The site on this bacterial ABM domain-containing protein posed a problem of fit: a largely helical surface, where small glycines and alanines lay among bulky hydrophobic side chains and scattered polar groups, had to be matched by the loops of a nanobody. Every structure and binding effect described here was computed rather than measured.

Target sequence: MKDQEITVVYKWTAKAEKGNELKAIYEQVEKQMKENEPGALRVDCFFNESTGVLLVLDLFKDSDALGFHLGTTAAGHFPELLQIAQPGPFLFCGEVPEQLQQAAIGMGLDATFAPKAFGFERSIV

Starting nanobody: QLQLVESGGGLVQAGGSMRLSCAASRNVYSLQMGWHRQAPGKQRELVAKIWLSYPDYADSVKGRFTISRDNTKNTVYLQMNSLKVEDTAVYYCAARVLMRAEDYWGQGTQVTVSS

Structure prediction before any mutation:
Amino acid sequence: MKDQEITVVYKWTAKAEKGNELKAIYEQVEKQMKENEPGALRVDCFFNESTGVLLVLDLFKDSDALGFHLGTTAAGHFPELLQIAQPGPFLFCGEVPEQLQQAAIGMGLDATFAPKAFGFERSIV
Amino acid sequence: QLQLVESGGGLVQAGGSMRLSCAASRNVYSLQMGWHRQAPGKQRELVAKIWLSYPDYADSVKGRFTISRDNTKNTVYLQMNSLKVEDTAVYYCAARVLMRAEDYWGQGTQVTVSS
Repeated sequence: MKDQEITVVYKWTAKAEKGNELKAIYEQVEKQMKENEPGALRVDCFFNESTGVLLVLDLFKDSDALGFHLGTTAAGHFPELLQIAQPGPFLFCGEVPEQLQQAAIGMGLDATFAPKAFGFERSIV
Repeated sequence: QLQLVESGGGLVQAGGSMRLSCAASRNVYSLQMGWHRQAPGKQRELVAKIWLSYPDYADSVKGRFTISRDNTKNTVYLQMNSLKVEDTAVYYCAARVLMRAEDYWGQGTQVTVSS
């Protein structure tokens, strides 16, 4: 049921000389998501050495998978990440329930929400 | 400010059950709520935490303890079953806004498990 999927595009900007540490923490985040979160369908991390920006794309099966991630793996790493990087913005794409939207805002995320309007997916064989 | 008040502690026999409550002075809907414990001579350790409806537990209590919350009462609970003498500790309620470096702690409630 792909119409329940949620994509989150977000960034962390490393503080001075913290780019390698930011990448290392996100390697652990990715590992924990792969091991513990079967509803996390895709995680891609992109790093710009000149700006210190880590750009992340997460794809979640549904809003329950998103909420689980925020409350477990993400919550476990936010304190250390905040010591070495600036969070945000966080762009939530898909059908995020109102209660989860308010909870994300209330945990202090710089969040924007938009449901899907249209699009397509191409299969390459 | 946020105030947290624990209740429900006391003396219980091994194998017994006990429910701790943590009353918050204001709405805590978006906060990570948790229980920590500190046995004499030991460091404080995480027991359980919950954000919204997503709990997480220390390995030592999985299957025996359940964290839950009632947002209409601004209250968090810890149901403790199959209690062991090793569960004897002061239990502290905690709250955190995940993206800020600020924790709130209760005063603690004593749980004593006798054999």

Numbering runs sequentially along each chain, not by an antibody scheme. Each step changed the incumbent, the best binder up to that point.

## Step 1: Positions 30, 54 and 96

The binder received valine in place of Ser30, glycine in place of Tyr54 and lysine in place of Arg96. On the target, Ser30 had met Ala103 and Gly106, Tyr54 had covered Gly67 and Phe68, and Arg96 had grazed Pro79. With these changes introduced, predicted affinity fell sharply. No reliable pose emerged to apportion the blame.

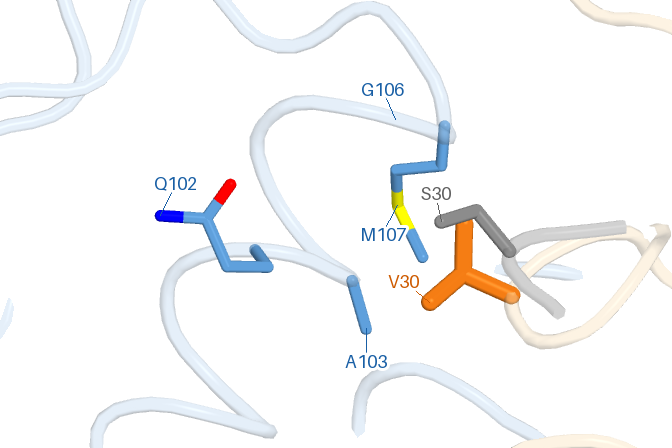
Valine (orange) in place of Ser30 (gray), overlaid on the earlier pose near target Ala103 and Gly106 (blue). These views use one predicted model apiece and draw its polar contacts as dashes; the text counts only contacts that most of the models share.

## Step 2: Position 54

Alanine was tried in place of Tyr54, the CDR2 residue against target Gly67 and Phe68. Modelled engagement faded badly, and the binder could not be placed with confidence. A methyl group probably could not cover the surface that a helical glycine leaves open to a ring.

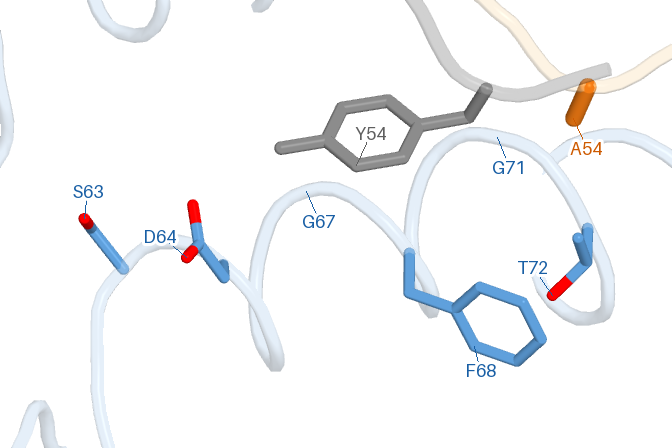
Alanine in place of Tyr54, near target Asp64, Gly67 and Phe68.

## Step 3: Position 29

Threonine went in place of CDR1's Tyr29, which had rested on target Gln99 and Ala103 and hydrogen-bonded to the Gln99 backbone. The prediction was a regression from the incumbent. The pose was uncertain, but threonine plausibly lacked the ring's reach and breadth.

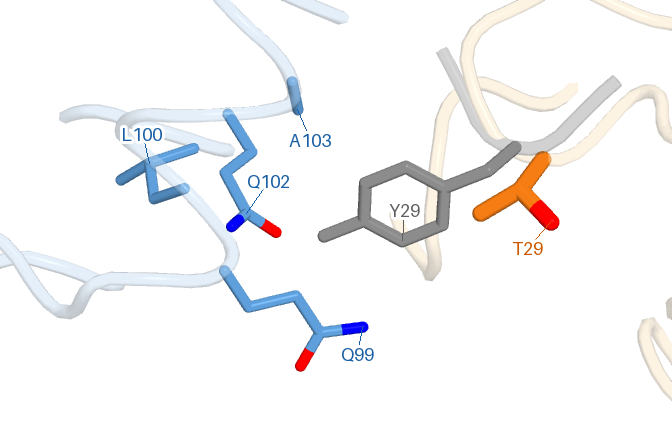
Threonine in place of Tyr29, near target Gln99 and Ala103.

## Step 4: Positions 51, 52 and 96

This step put tyrosine in place of Trp51, phenylalanine in place of Leu52 and glutamate in place of Arg96. In CDR2, Trp51 had spanned target Leu70, Gly71, Leu100, Ala103 and Met107, and Leu52 had touched Ala103; Arg96 had skimmed target Pro79. With all three introduced, computed affinity fell.

The binder adopted another pose, with Tyr51 on target Phe68, Gly71 and Thr72, Phe52 on target Asp64, Gly67, Phe68 and Leu100, and Glu96 without a steady partner. The new contacts apparently did not make up for the old.

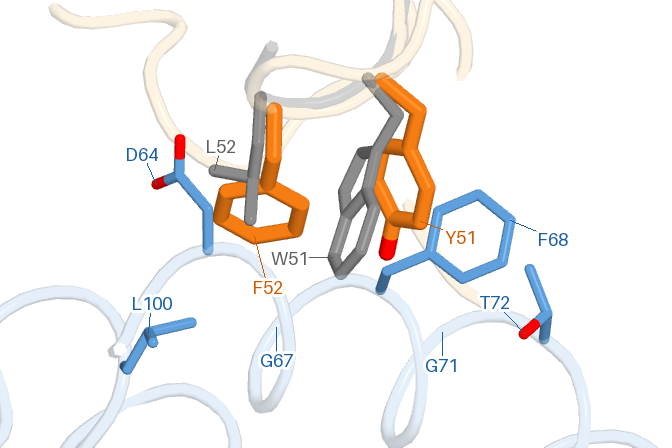
Tyrosine in place of Trp51 and phenylalanine in place of Leu52, near target Phe68 and Gly71, with the old binder overlaid on the new pose.

## Step 5: Tryptophan at 99

Tryptophan went in place of CDR3's Met99, which had nestled among target Trp12, Phe78, Pro87, Met107, Gly108 and Leu109, its backbone hydrogen-bonded to that of Met107. Predicted engagement faded severely, leaving no dependable pose. The rigid double ring was probably too bulky for a space that accepted flexible methionine.

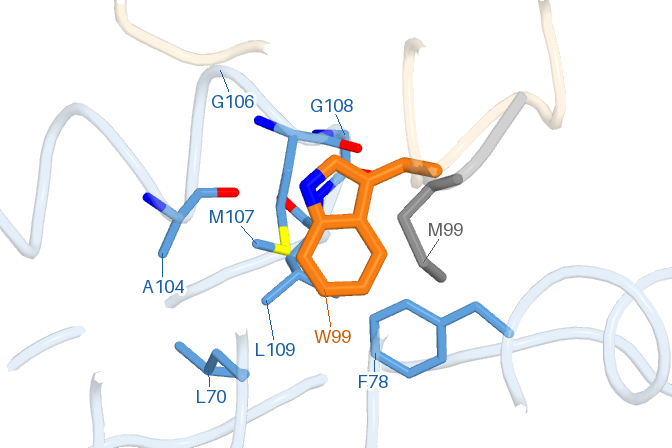
Tryptophan in place of Met99, overlaid on the earlier pose near target Phe78, Met107 and Leu109.

## Step 6: Glycine at 99

Glycine in place of Met99 removed the side chain from the same hydrophobic cluster. The computed result was a large regression, again without a trustworthy pose. Glycine can still form backbone hydrogen bonds, so the loss likely reflected missing packing or a looser loop.

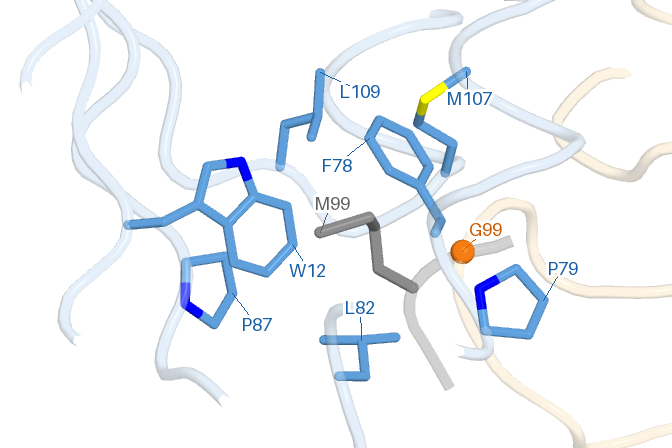
Glycine in place of Met99, overlaid on the earlier pose near target Trp12, Phe78 and Pro87.

## Step 7: Positions 51, 97 and 99

The variant carried leucine in place of Trp51, tyrosine in place of Val97 and arginine in place of Met99. Val97 had only brushed target Gly106 and Met107, while the other two had occupied their hydrophobic patches. With these introduced, modelled affinity plunged, and the pose was unresolved. Burying arginine's charge may have contributed.

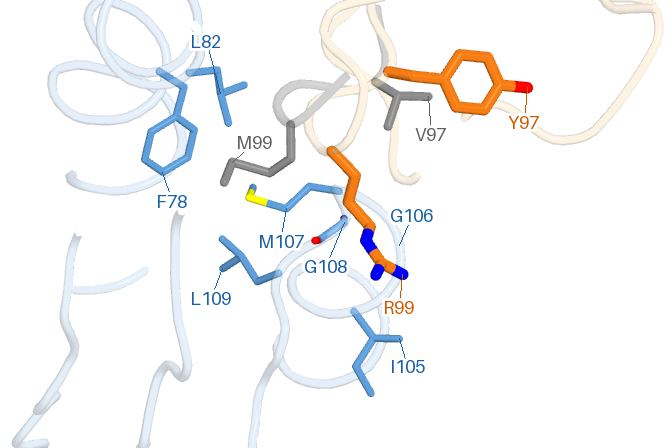
Arginine in place of Met99 and tyrosine in place of Val97, overlaid on the earlier pose near target Phe78 and Met107.

## Step 8: Position 49

Arginine went in place of Lys49, a CDR2 residue with no consistent target contact. Predicted engagement intensified, and this variant became the incumbent.

Arg49 only just reached target Thr72 and Gly76. Elsewhere, Tyr54 gained a hydrogen bond to target Asp64 and Leu98 met target Phe78, while Tyr29 stopped packing against target Gln99. The benefit may therefore have been indirect, with the longer cation helping the interface settle.

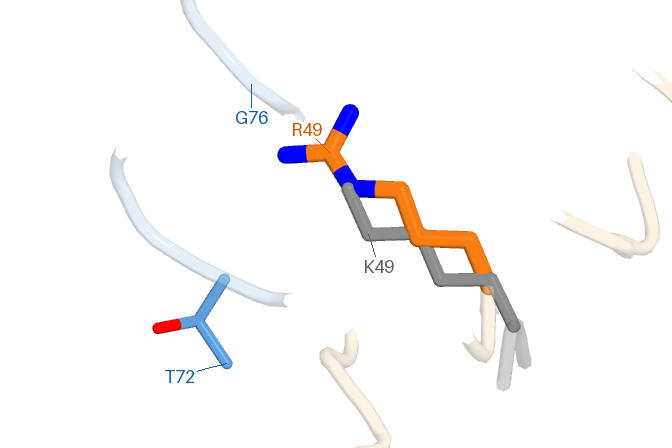
Arginine in place of Lys49, near target Thr72 and Gly76.

## Step 9: Positions 29 and 100

Next came leucine in place of Tyr29 and phenylalanine in place of Arg100. Tyr29 had held the target's Gln99 backbone and Ala103; Arg100 had grazed target Leu82. The pair was a large predicted regression. Phe100 reached target Gly108, but Leu29 made no lasting contact, suggesting that the new packing could not offset a weakened CDR1.

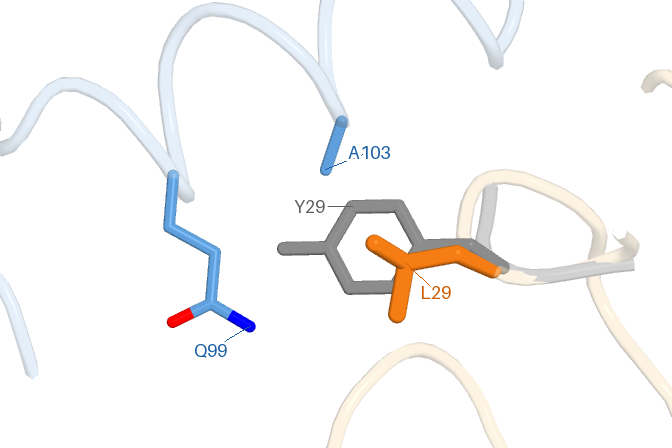
Leucine in place of Tyr29, near target Gln99 and Ala103.

## Step 10: Positions 29 and 101

Histidine in place of the same Tyr29 accompanied arginine in place of Ala101, which had lacked a steady partner. With both introduced, expected affinity fell. Arg101 lay against target Leu82, but His29 disengaged and Ser30 lost target Gly106. Again, a CDR3 gain apparently failed to repay CDR1 losses.

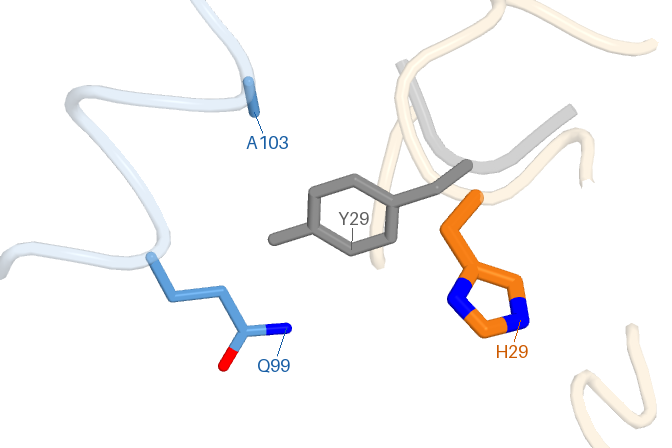
Histidine in place of Tyr29, near target Gln99 and Ala103.

## Step 11: Positions 30 and 98

The binder took threonine in place of Ser30 and tyrosine in place of Leu98. Ser30 had contacted target Ala103 and Gly106, and Leu98 target Ala75, Phe78 and Met107. Modelled engagement faded.

Tyr98 hydrogen-bonded to the target's Leu70 backbone but lost Phe78, and Thr30 made only glancing contacts. Tyr29 also left target Ala103, and Met99 left target Trp12. The added hydrogen bond seemingly did not cover the cost of disturbed packing.

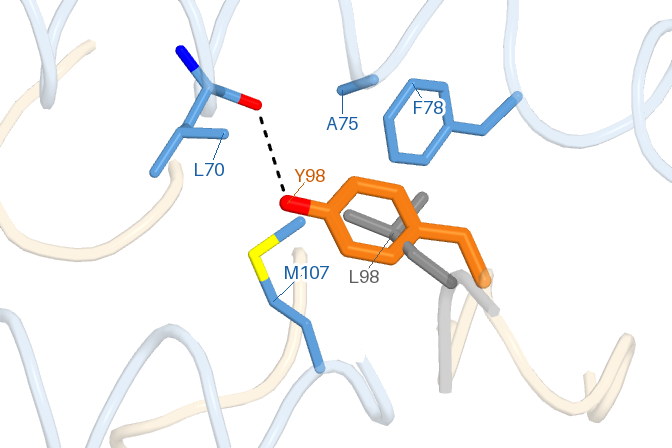
Tyrosine in place of Leu98, near target Leu70, Ala75 and Phe78.

## Step 12: Positions 49, 51 and 101

This step combined lysine in place of Arg49, phenylalanine in place of Trp51 and asparagine in place of Ala101. Of the old residues, only Trp51 had made substantial contact, bridging two helical stretches. The computed outcome was a regression.

Phe51 gained target Ala75 but missed Leu100 and Ala103, while Lys49 and Asn101 had no stable partners. Tyr54 lost its bond to target Asp64. The smaller ring, the return to lysine or both could have been responsible.

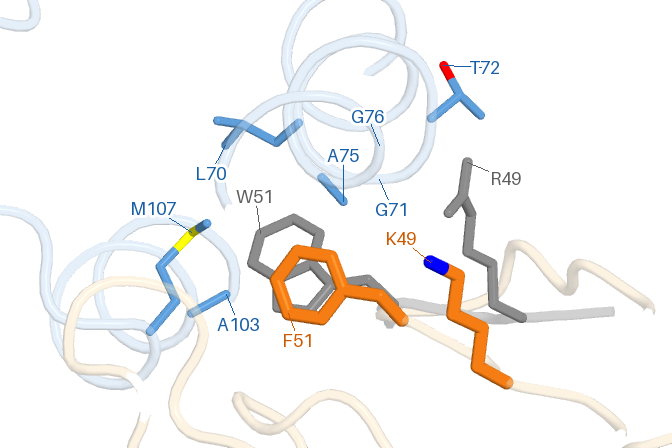
Phenylalanine in place of Trp51 and lysine in place of Arg49, near target Leu70, Thr72 and Ala103.

## Step 13: Positions 32 and 98

Leucine in place of Gln32, which had skimmed target Ala75, came with isoleucine in place of Leu98, which had touched target Ala75, Phe78 and Met107. With these introduced, predicted affinity rose, and both were carried forward.

Leu32 now sat against target Ala75 and Ile98 kept leucine's partners, although Met99 lost a contact with target Phe90. A nonpolar neighbor for alanine's methyl group was a plausible benefit, but neither change was tested alone.

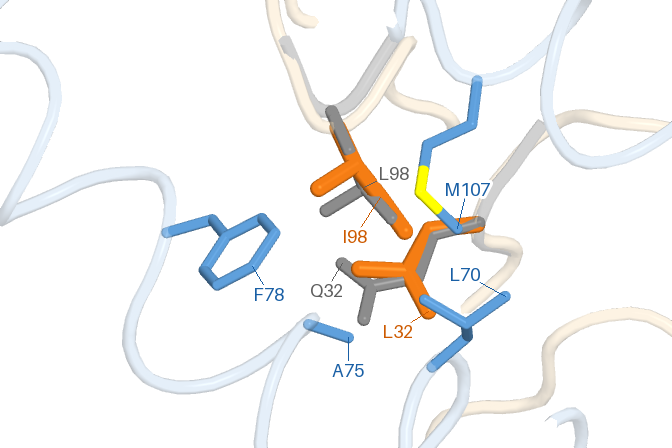
Isoleucine in place of Leu98 and leucine in place of Gln32, near target Ala75 and Phe78.

## Step 14: Position 98

Phenylalanine was tried in place of Ile98, amid target Ala75, Phe78 and Met107. Computed engagement faded steeply. The ring retained those partners, but neighboring Met99 no longer packed against target Met107. As with tyrosine, an aromatic here seemed to crowd the methionine.

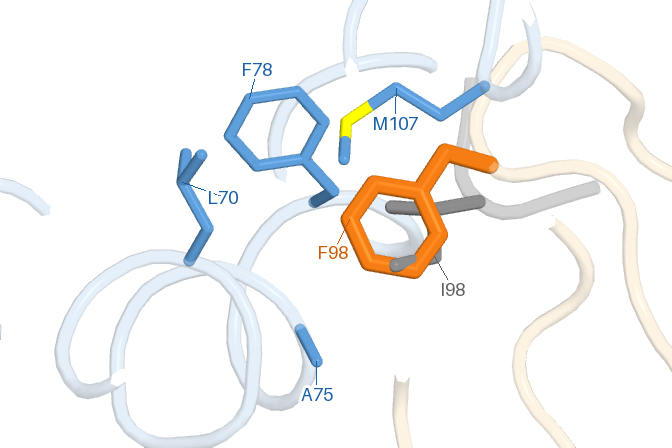
Phenylalanine in place of Ile98, near target Ala75, Phe78 and Met107.

## Step 15: Position 51

Threonine went in place of Trp51, which still stretched from target Leu70 and Gly71 to Leu100, Ala103 and Met107. This was a severe predicted regression. Thr51 touched only target Gly71 and Ala75; binder Leu32 and Leu52 lost their packing, and Tyr54 traded its hydrogen bond for contacts with target Gly71 and Thr72. The broad indole had likely both bridged the helices and positioned its neighbors.

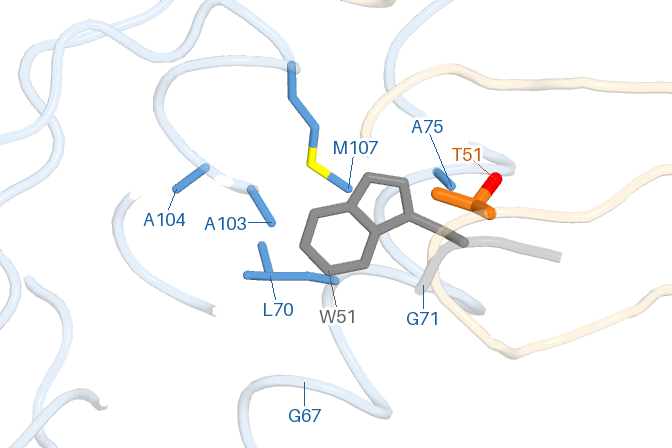
Threonine in place of Trp51, near target Gly71, Ala75 and Met107.

## Step 16: Positions 29, 56 and 98

The changes were phenylalanine in place of Tyr29, glutamate in place of Asp56 and leucine in place of Ile98. On the target, Tyr29 had engaged the Gln99 backbone and Ala103, Asp56 had met Thr72, and Ile98 had touched Ala75, Phe78 and Met107. With these introduced, modelled affinity rose, giving a new incumbent.

Phe29 lay on target Gln99 and Ala103 without the hydrogen bond, Glu56 kept target Thr72, and Leu98 added target Pro79. Tyrosine's hydroxyl thus appeared dispensable, though no single change could be credited.

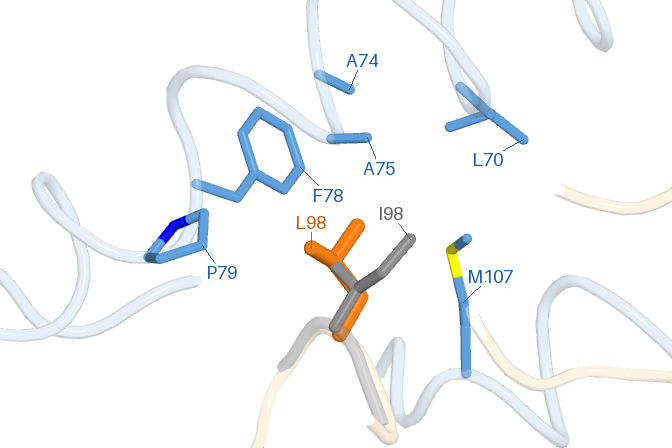
Leucine in place of Ile98, near target Ala75, Phe78 and Pro79.

## Step 17: Positions 97 and 98

Glutamate in place of Val97, by now resting on target Met107, joined isoleucine in place of Leu98, whose contacts included target Pro79. Predicted engagement faded. Glu97 found no steady partner, Ile98 missed Pro79, and Leu32 left target Ala75. A carboxylate probably suited the nonpolar methionine poorly, although isoleucine may have shared the cost.

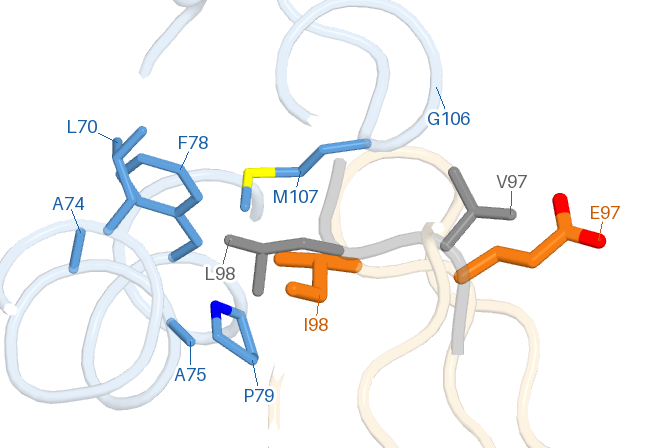
Isoleucine in place of Leu98 and glutamate in place of Val97, near target Pro79 and Met107.

## Step 18: Positions 51, 56 and 99

The binder received histidine in place of Trp51, tyrosine in place of Glu56 and leucine in place of Met99. Glu56 had touched target Thr72, and the others the hydrophobic patches around target Met107. The prediction was a large regression.

Leu99 preserved methionine's contacts and added target Leu82. His51 hydrogen-bonded to the target's Leu70 backbone but lost Leu100 and Ala103, and Tyr56 disengaged. Binder Leu32, Leu52 and Tyr54 suffered the same losses as in step 15, which pointed to position 51 without isolating it.

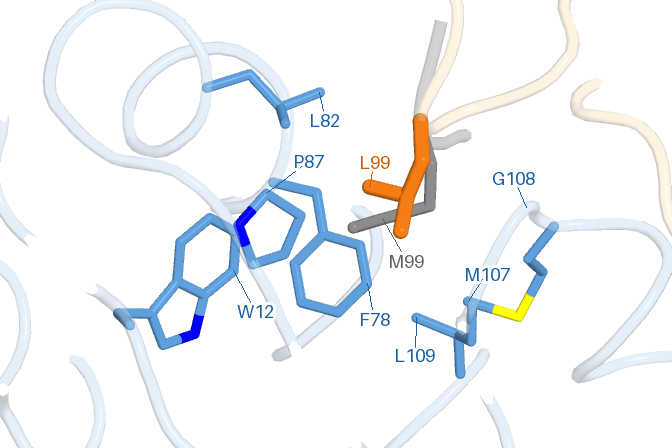
Leucine in place of Met99, near target Phe78, Leu82 and Met107.

## What this target wanted

The best design came from step 16 and was predicted to bind far better than the start, differing from it by Phe29, Leu32, Arg49 and Glu56.

Final nanobody: QLQLVESGGGLVQAGGSMRLSCAASRNVFSLLMGWHRQAPGKQRELVARIWLSYPEYADSVKGRFTISRDNTKNTVYLQMNSLKVEDTAVYYCAARVLMRAEDYWGQGTQVTVSS

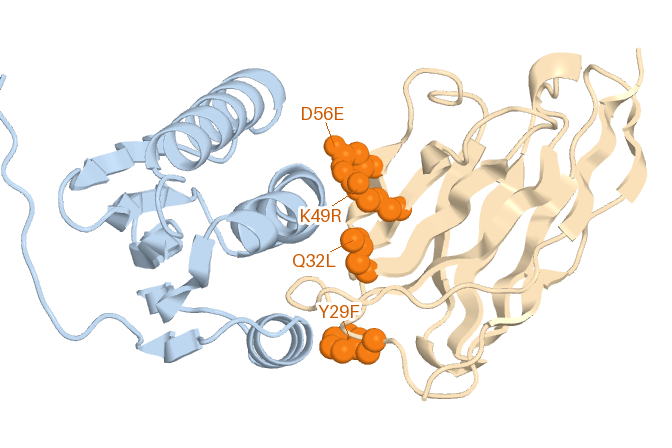
The final complex, with the target pale blue, the binder pale orange and side chains differing from the start as orange spheres.

The predictions favored a binder built around tryptophan at 51 to span the helices, tyrosine at 54 to cover target Gly67 and Phe68 and bond to Asp64, and methionine at 99 to fill the hydrophobic cluster. Around these, they favored a six-membered aromatic ring at 29, arginine at 49 and an aliphatic side chain such as leucine at 98. Ser30, Leu32, Leu52, Glu56 and Val97 added supporting contacts, but were varied only in combinations.

The predictions argued against shrinking 29, 51 or 54, placing aromatics at 98, giving 99 a very large side chain or none, and, less certainly, putting charge at 97 or 99. Variants that gained a hydrogen bond while surrendering central hydrophobic packing were predicted to bind worse.